The binder, a nanobody, covers a surface of a PqqD family protein from Actinomycetes where a strand and a short loop lie beside helices. This surface mixes hydrophobic side chains with acidic and other polar groups.

Target sequence: MTDNPELSGDQVPSCRPDVRVRNVRGTFLVAVANNAFELSESAGFIWKHIDGRRSIADIARLLAGEYGIDEEAALLDTKEMFEFLAANGSVRF

Starting nanobody: EVQLVESGGGLVQPGGSLRLSCAASGFTLSGNITIGWVRRAPGKGEELVARIFPKFGITYYADSVKGRFTISADISKNTAYLQMNSLRVEDTAVYYCARSEDLLLFGDDFDIWGQGTLVTVSS

Co-folded model of the target and the binder:
């Protein structure tokens, strides 16, 4: 199954079912297979709004509001974050 | 010219600390790249110790260093760091900073490498 190399704001991310997530004092630890990575506060903000119902664009608008950044810039950042998360096996569309 | 220059290696006793620096030039750490620290010890292969996606501050650590090492980046200084605490003799190695344009944190597909900095942990 090939991923779309360029994500659209209309796509709706969800966490893959085999991913385990822990929140330790506000830091998300995302475990994929035998590996884990840690999310910063802003990456964690994006992560916590993944619910299988919000689109990438919906999450980007939340990011823009939370951090006071331009919506177009937030959309680009949010797309890049989801490219990363998909490449690392943590989300699907 | 794209370069990575490491510094901060040296001799330290077990239980000690060192901070390694990796200064980037010719590209920015705010880009769609990752920075890793890879170490080589005599008679052993390469080990990816830690990796960071600086734009979003997402980090990965090998099990051998979890809880002792912290990778970070300062985008304004275009520099990545590896804070090494509670050092053990087994941490003795040449530490290389490396860049990848592949966003897979768990791989070792680096395209640009620094010269390496020697860390010796011994009493």
């Amino acid at each position: 199954m090939t991923d779309n190399p360029e994500l659209s704001g209309d796509q709706v991310p969800s966490c893959r079912p085999d991913v385990r997530v822990r929140n330790v004092r506000g830091t998300f630890l995302v475990a994929v297979a035998n590996n884990a990575f840690e999310l910063s506060e802003s990456a964690g903000f994006i992560w916590k709004h993944i619910d299988g119902r919000r689109s990438i664009a919906d999450i980007a608008r939340l990011l823009a509001g939370e951090y006071g950044i331009d919506e177009e810039a937030a959309l680009l950042d949010t797309k890049e974050m989801f490219e990363f998360l998909a490449a690392n096996g943590s989300v699907r569309f | 010219e794209v370069q990575l220059v490491e510094s901060g290696g040296g001799l330290v006793q077990p239980g000690g600390s060192l901070r390694l620096s990796c200064a980037a030039s010719g590209f920015t750490l705010s880009g769609n790249i990752t920075i890793g620290w890879v170490r080589r010890a005599p008679g052993k292969g390469e080990e990816l110790v830690a990796r960071i996606f600086p734009k979003f501050g997402i980090t990965y650590y090998a099990d051998s260093v979890k809880g002792r090492f912290t990778i970070s980046a300062d985008i304004s200084k275009n520099t990545a760091y590896l804070q090494m605490n509670s050092l053990r003799v087994e941490d003795t190695a040449v530490y290389y900073c490396a860049r990848s344009e592949d966003l897979l944190l768990f791989g070792d597909d680096f395209d640009i490498w620094g010269q390496g900095t020697l860390v010796t942990v011994s009493s």

All structures and outcomes described here are computed predictions, and real binding may differ. Residues are numbered sequentially along each chain, without an antibody numbering scheme. The starting nanobody engages the target through CDR2 and CDR3, and each design is built from and compared with the best so far, called the incumbent.

Introduced into the binder, I58L compromises predicted affinity. Ile58 in CDR2 sits among target Phe37, Leu39, Met81 and Phe84, whereas the leucine design cannot be placed reliably. The two side chains match in size, which suggests that the position of the branch matters.

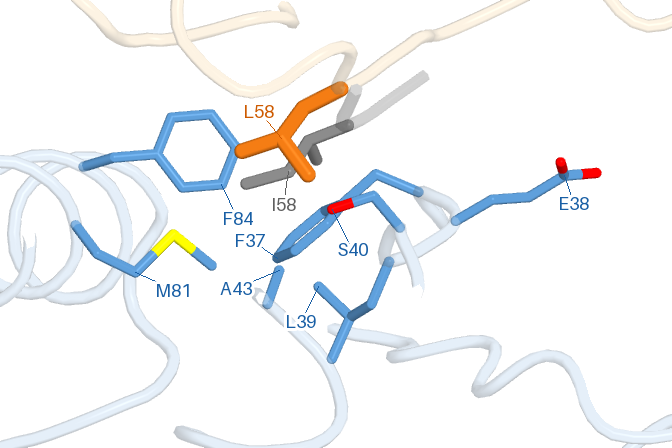
I58L is shown with the old side chain in gray, the new one in orange and target residues, including Leu39, Met81 and Phe84, in blue. In every panel, a dashed line is a polar contact in that particular model; the discussion ignores those that don't recur across predictions.

The T59Y design is predicted to be a stronger binder than the incumbent. This CDR2 position keeps its backbone hydrogen bond with target Glu38, and the tyrosine now also rests against that residue. Nearby, binder Phe56 trades a hydrogen bond to target Ser40 for one between its backbone and that of target Ala43, so the loop may be better seated. T59Y is carried forward.

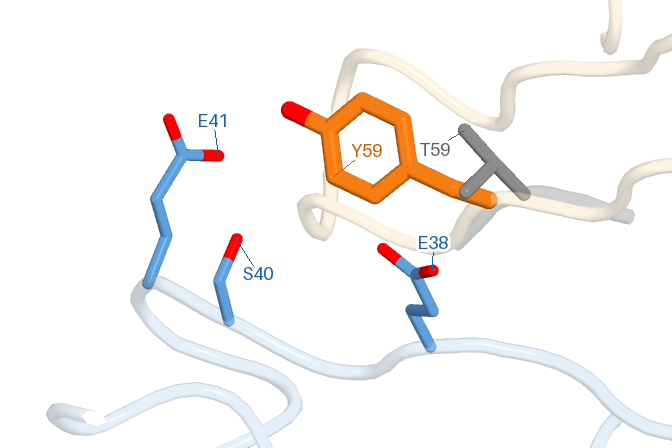
T59Y is shown beside target Glu38, Ser40 and Glu41.

For K55H/I58Y, we expect binding to be far weaker than the incumbent's. These CDR2 edits replace both a lysine that forms salt bridges with target Asp77 and Glu80 and the isoleucine in the hydrophobic patch. No dependable bound arrangement emerges, and this design alone cannot apportion the loss.

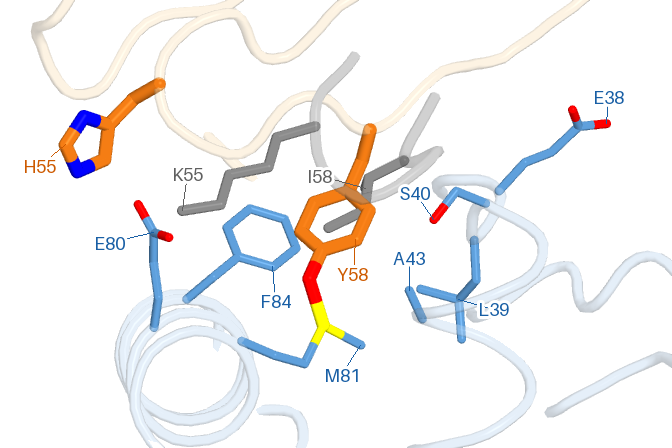
K55H/I58Y is shown with target Leu39, Glu80, Met81 and Phe84.

For F53Y/L104Y, the computed result is a gain in binding over the incumbent. Tyr53 in CDR2 preserves the contact with target Phe84. In CDR3, Leu104 lies against target Ala87, while its replacement only grazes target Asn35, Ala87 and Asn88. Binder Phe56 gains packing against target Ala43, but the contacts do not clearly explain the improvement or credit either edit. Both are carried forward.

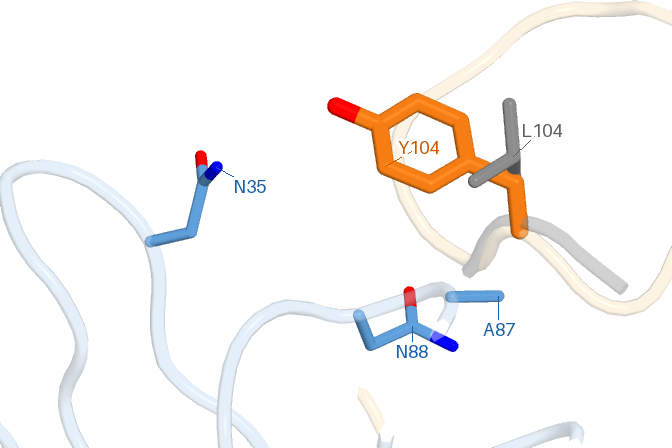
L104Y is shown near target Asn35, Ala87 and Asn88.

Set against the incumbent, I58W is judged far worse in predicted binding. Binder Ile58 fits between target Leu39, Ala43, Met81 and Phe84, and the tryptophan design has no reliable placement. The indole is probably too bulky for this space.

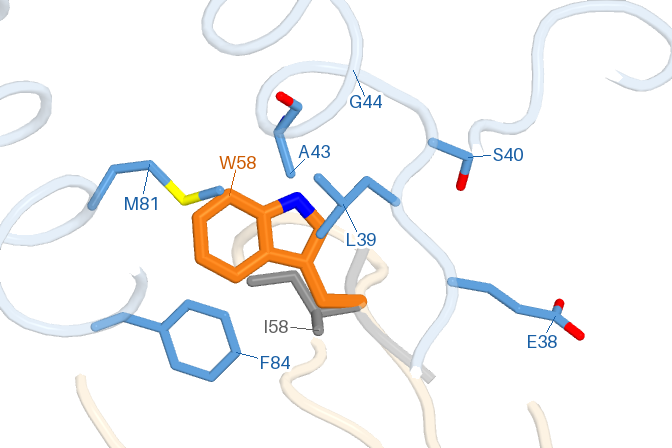
I58W is laid onto the earlier design's pose, among target Leu39, Ala43, Met81 and Phe84.

Introducing P54I lowers the modelled affinity. Pro54 in CDR2 only brushes target Glu41, and isoleucine finds no consistent partner. However, binder Lys55 loses its salt bridge to target Asp77, and binder Phe56 loses its contacts with target Ala43. Proline may therefore act by holding the loop in shape.

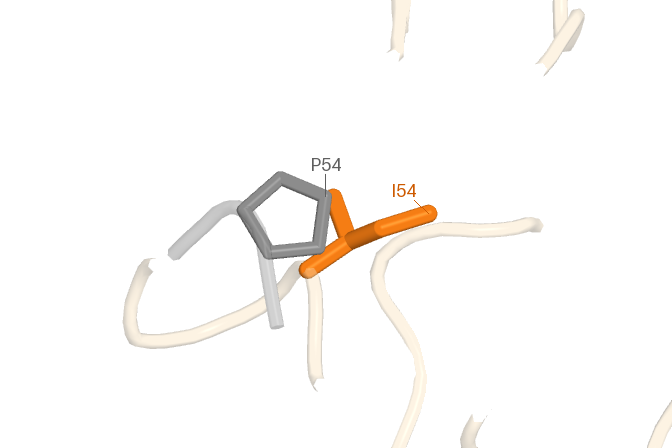
P54I is shown with no target residue close enough to be drawn.

Built from the incumbent, F56M/L105Y is predicted to be much the weaker binder. Phe56 in CDR2 lies against target Ala43, Asp77, Glu80 and Met81, and Leu105 in CDR3 against target Phe37, Phe84 and Asn88. With both replaced, the binding geometry becomes uncertain, and either edit could be responsible.

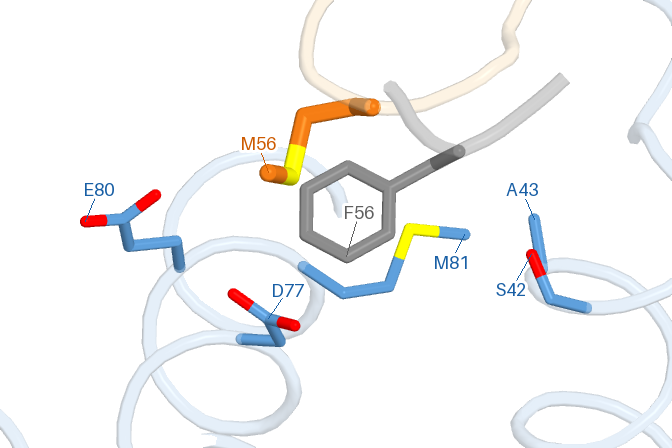
F56M is shown with target Ala43, Asp77, Glu80 and Met81.

With K55F, binding is expected to fall far below the incumbent's. Phenylalanine still touches target Asp77 but cannot reproduce the lysine's salt bridges to it and to target Glu80. A nonpolar ring appears to be a poor partner for these carboxylates.

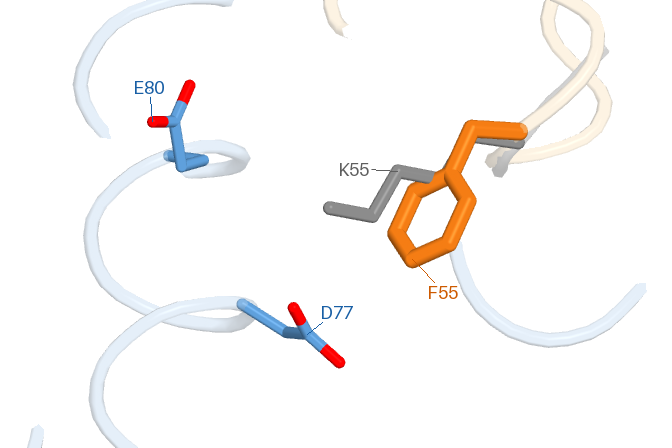
K55F is shown beside target Asp77 and Glu80.

For the reversion Y59T, the result is a loss of predicted binding. Threonine keeps the backbone hydrogen bond with target Glu38 but gives up the packing against it, and binder Phe56 loses its hold on target Ala43. This mirrors the earlier edit and supports keeping tyrosine.

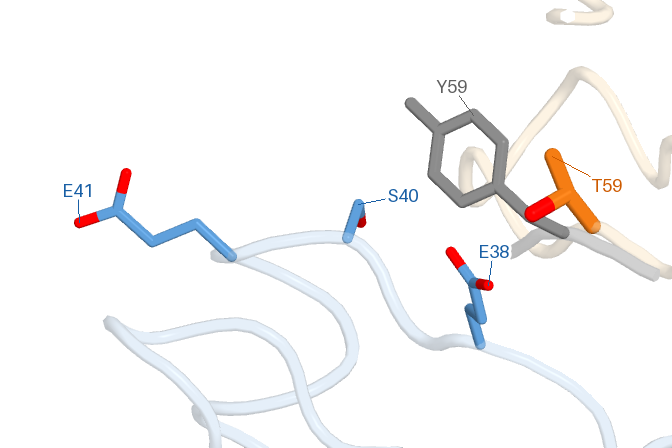
Y59T is shown with target Glu38, Ser40 and Glu41.

Compared with the incumbent, I58F is rated far worse in modelled binding. The isoleucine's hydrophobic contacts give way to a complex that cannot be predicted with confidence. Phenylalanine is also nonpolar, so hydrophobicity alone seems insufficient here.

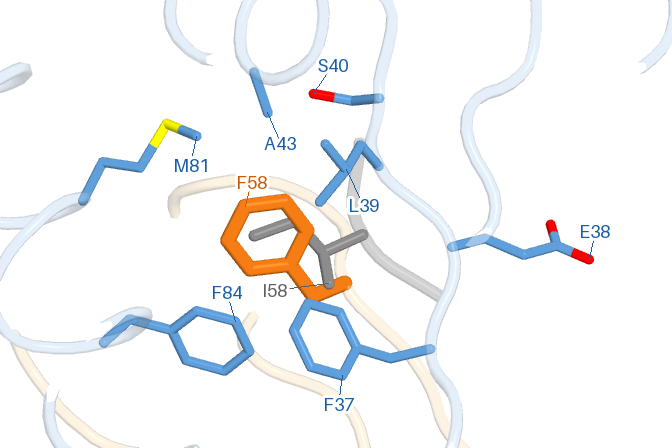
I58F is shown among target Phe37, Leu39, Met81 and Phe84.

Introduced alone, K55H severely compromises predicted affinity. Histidine reaches target Asp77 and Glu80, but through hydrogen bonds in place of salt bridges, and binder Phe56 loses its contacts with target Ala43. Histidine is mostly uncharged at neutral pH, so this result and K55F together point to a need for positive charge.

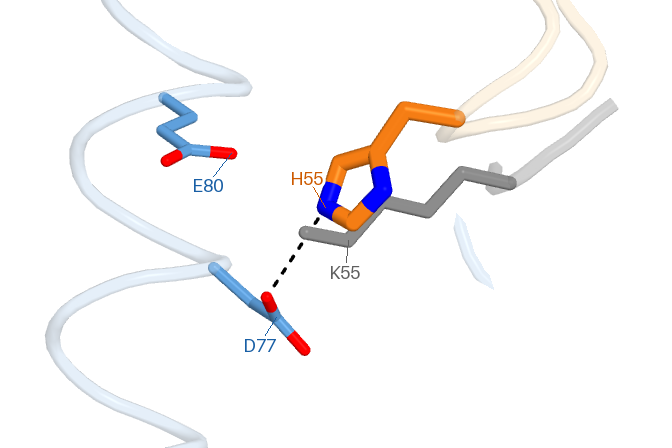
K55H is shown beside target Asp77 and Glu80.

The F106V design is modelled as a far weaker binder than the incumbent. Phe106 in CDR3 spans target Asn35, Phe37 and Asn88, whereas valine makes only glancing contact with the first of these. The shorter side chain probably leaves this patch uncovered, and contacts gained elsewhere do not compensate.

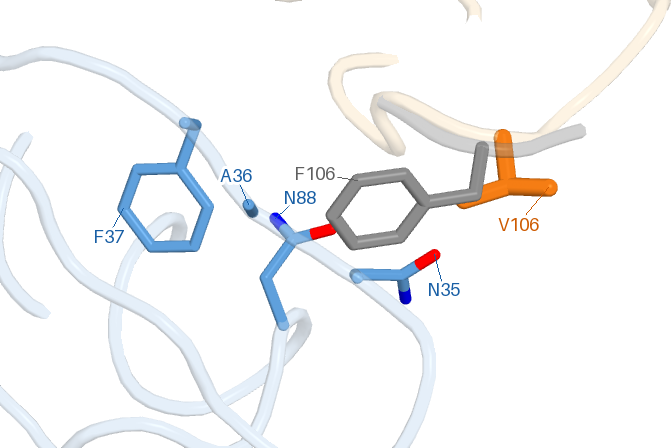
F106V is shown with target Asn35, Ala36, Phe37 and Asn88.

For I58Y alone, we expect much weaker binding than the incumbent's. As with the other aromatic replacements, no trustworthy complex is obtained, plausibly because the ring crowds the hollow that isoleucine fills. Each half of K55H/I58Y is thus unfavorable by itself.

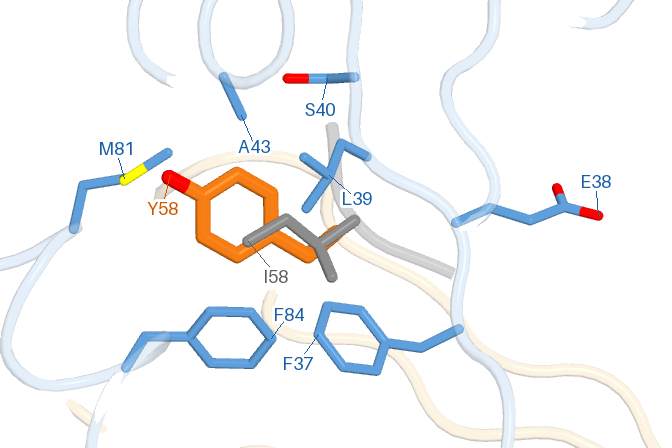
I58Y is shown among target Leu39, Ala43, Met81 and Phe84.

When binding is computed for G57A, the result is a loss relative to the incumbent. The backbone of Gly57 in CDR2 hydrogen-bonds with target Ser40 and Glu41, while alanine merely skims target Glu38 and Ser40. Even a methyl group may hinder the close approach or backbone conformation that glycine allows.

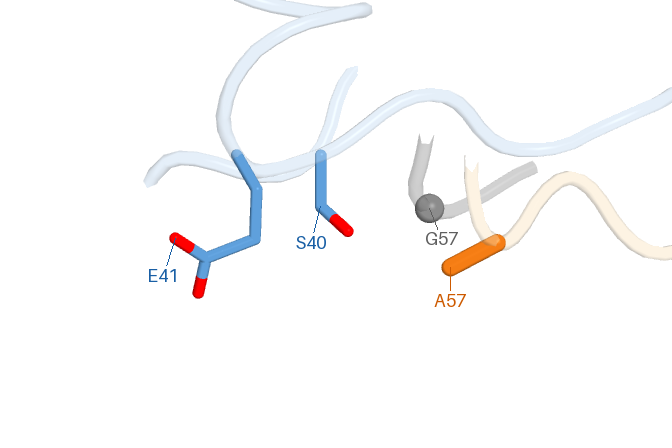
G57A is shown next to target Ser40 and Glu41.

Against the incumbent, G57E is judged worse in predicted binding. The glycine's hydrogen bonds disappear, and the new carboxylate lies near the like charge of target Glu41. Repulsion may contribute, although the alanine result suggests that losing glycine is costly in itself.

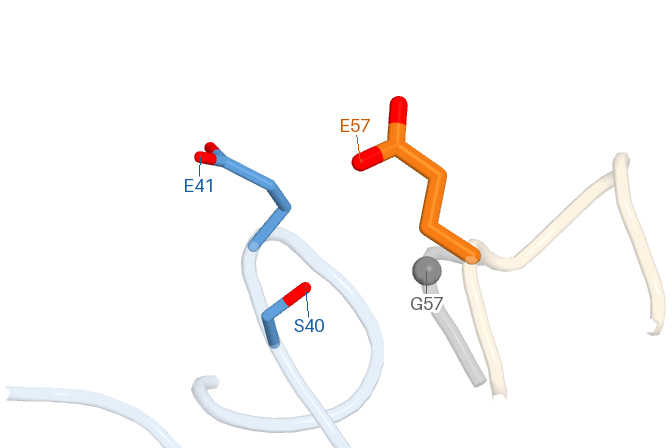
G57E is shown next to target Ser40 and Glu41.

Introduced into the binder, N32R greatly improves predicted affinity. Asn32 in CDR1 hydrogen-bonds to target Glu80, whereas arginine lies along that residue and forms a salt bridge with target Glu83. Target Glu80 also gains a hydrogen bond from binder Tyr53 and packing from binder Lys55. A long, positive side chain appears well suited to this acidic helix face, and N32R is carried forward.

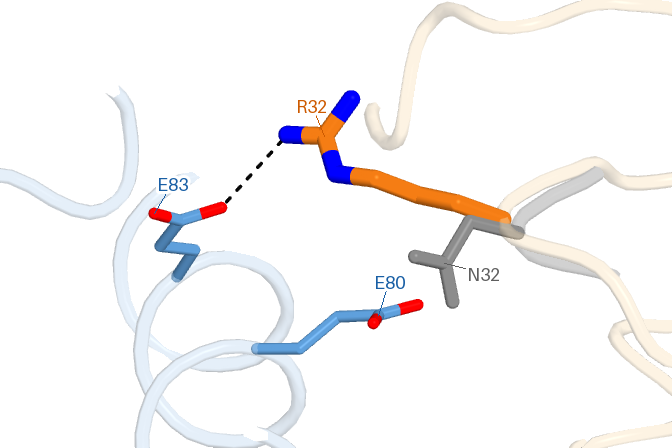
N32R is shown with target Glu80 and Glu83.

The Y59V design is predicted to bind more weakly than the new incumbent. Valine retains both the backbone hydrogen bond and the packing with target Glu38, so that contact alone does not explain tyrosine's advantage. Binder Phe56 and Gly57 lose their backbone pairing with target Ala43 and Ser40, respectively, suggesting that tyrosine helps position the neighboring loop.

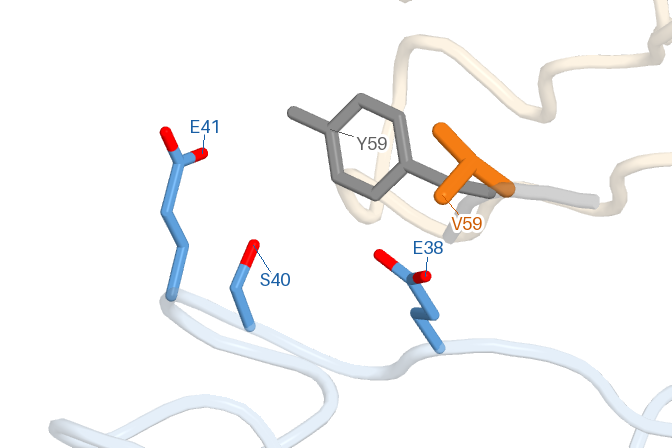
Y59V is shown beside target Glu38, Ser40 and Glu41.

The best design overall carries N32R/F53Y/T59Y/L104Y. It is predicted to bind far better than the starting nanobody, and its interface is modelled with confidence.

Final sequence: EVQLVESGGGLVQPGGSLRLSCAASGFTLSGRITIGWVRRAPGKGEELVARIYPKFGIYYYADSVKGRFTISADISKNTAYLQMNSLRVEDTAVYYCARSEDLYLFGDDFDIWGQGTLVTVSS

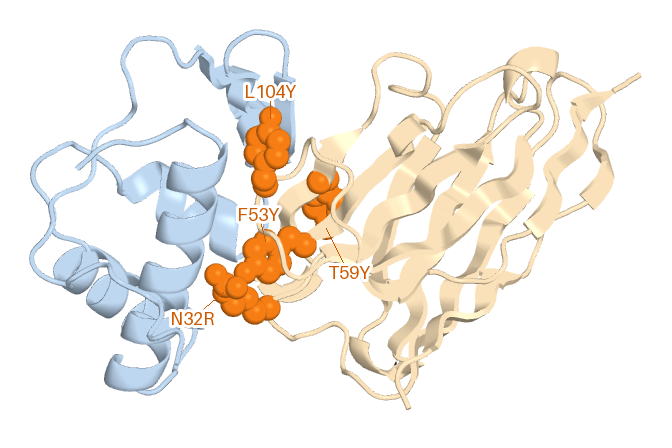
The whole final complex is shown with the target in pale blue, the binder in pale orange and the side chains that differ from the start as orange spheres.

Against this target, the predictions favor long, positive side chains facing the acidic helix: binder Arg32 for target Glu83, and binder Lys55 for target Asp77 and Glu80. They favor isoleucine at binder position 58, between target Leu39, Ala43, Met81 and Phe84, and a large aromatic at binder position 106, over target Asn35 and Phe37. Binder Pro54, Gly57 and Tyr59 appear to support a CDR2 shape that hydrogen-bonds with the backbone of target Glu38, Ser40 and Ala43.

Binder Phe56, Leu103 and Leu105 supply further hydrophobic contact, although none is varied alone, and binder Tyr53 and Tyr104 are supported only as a pair. The predictions disfavor uncharged replacements for binder Lys55, leucine or aromatics at position 58, a side chain at 57, isoleucine at 54, and small branched residues at 59 or 106.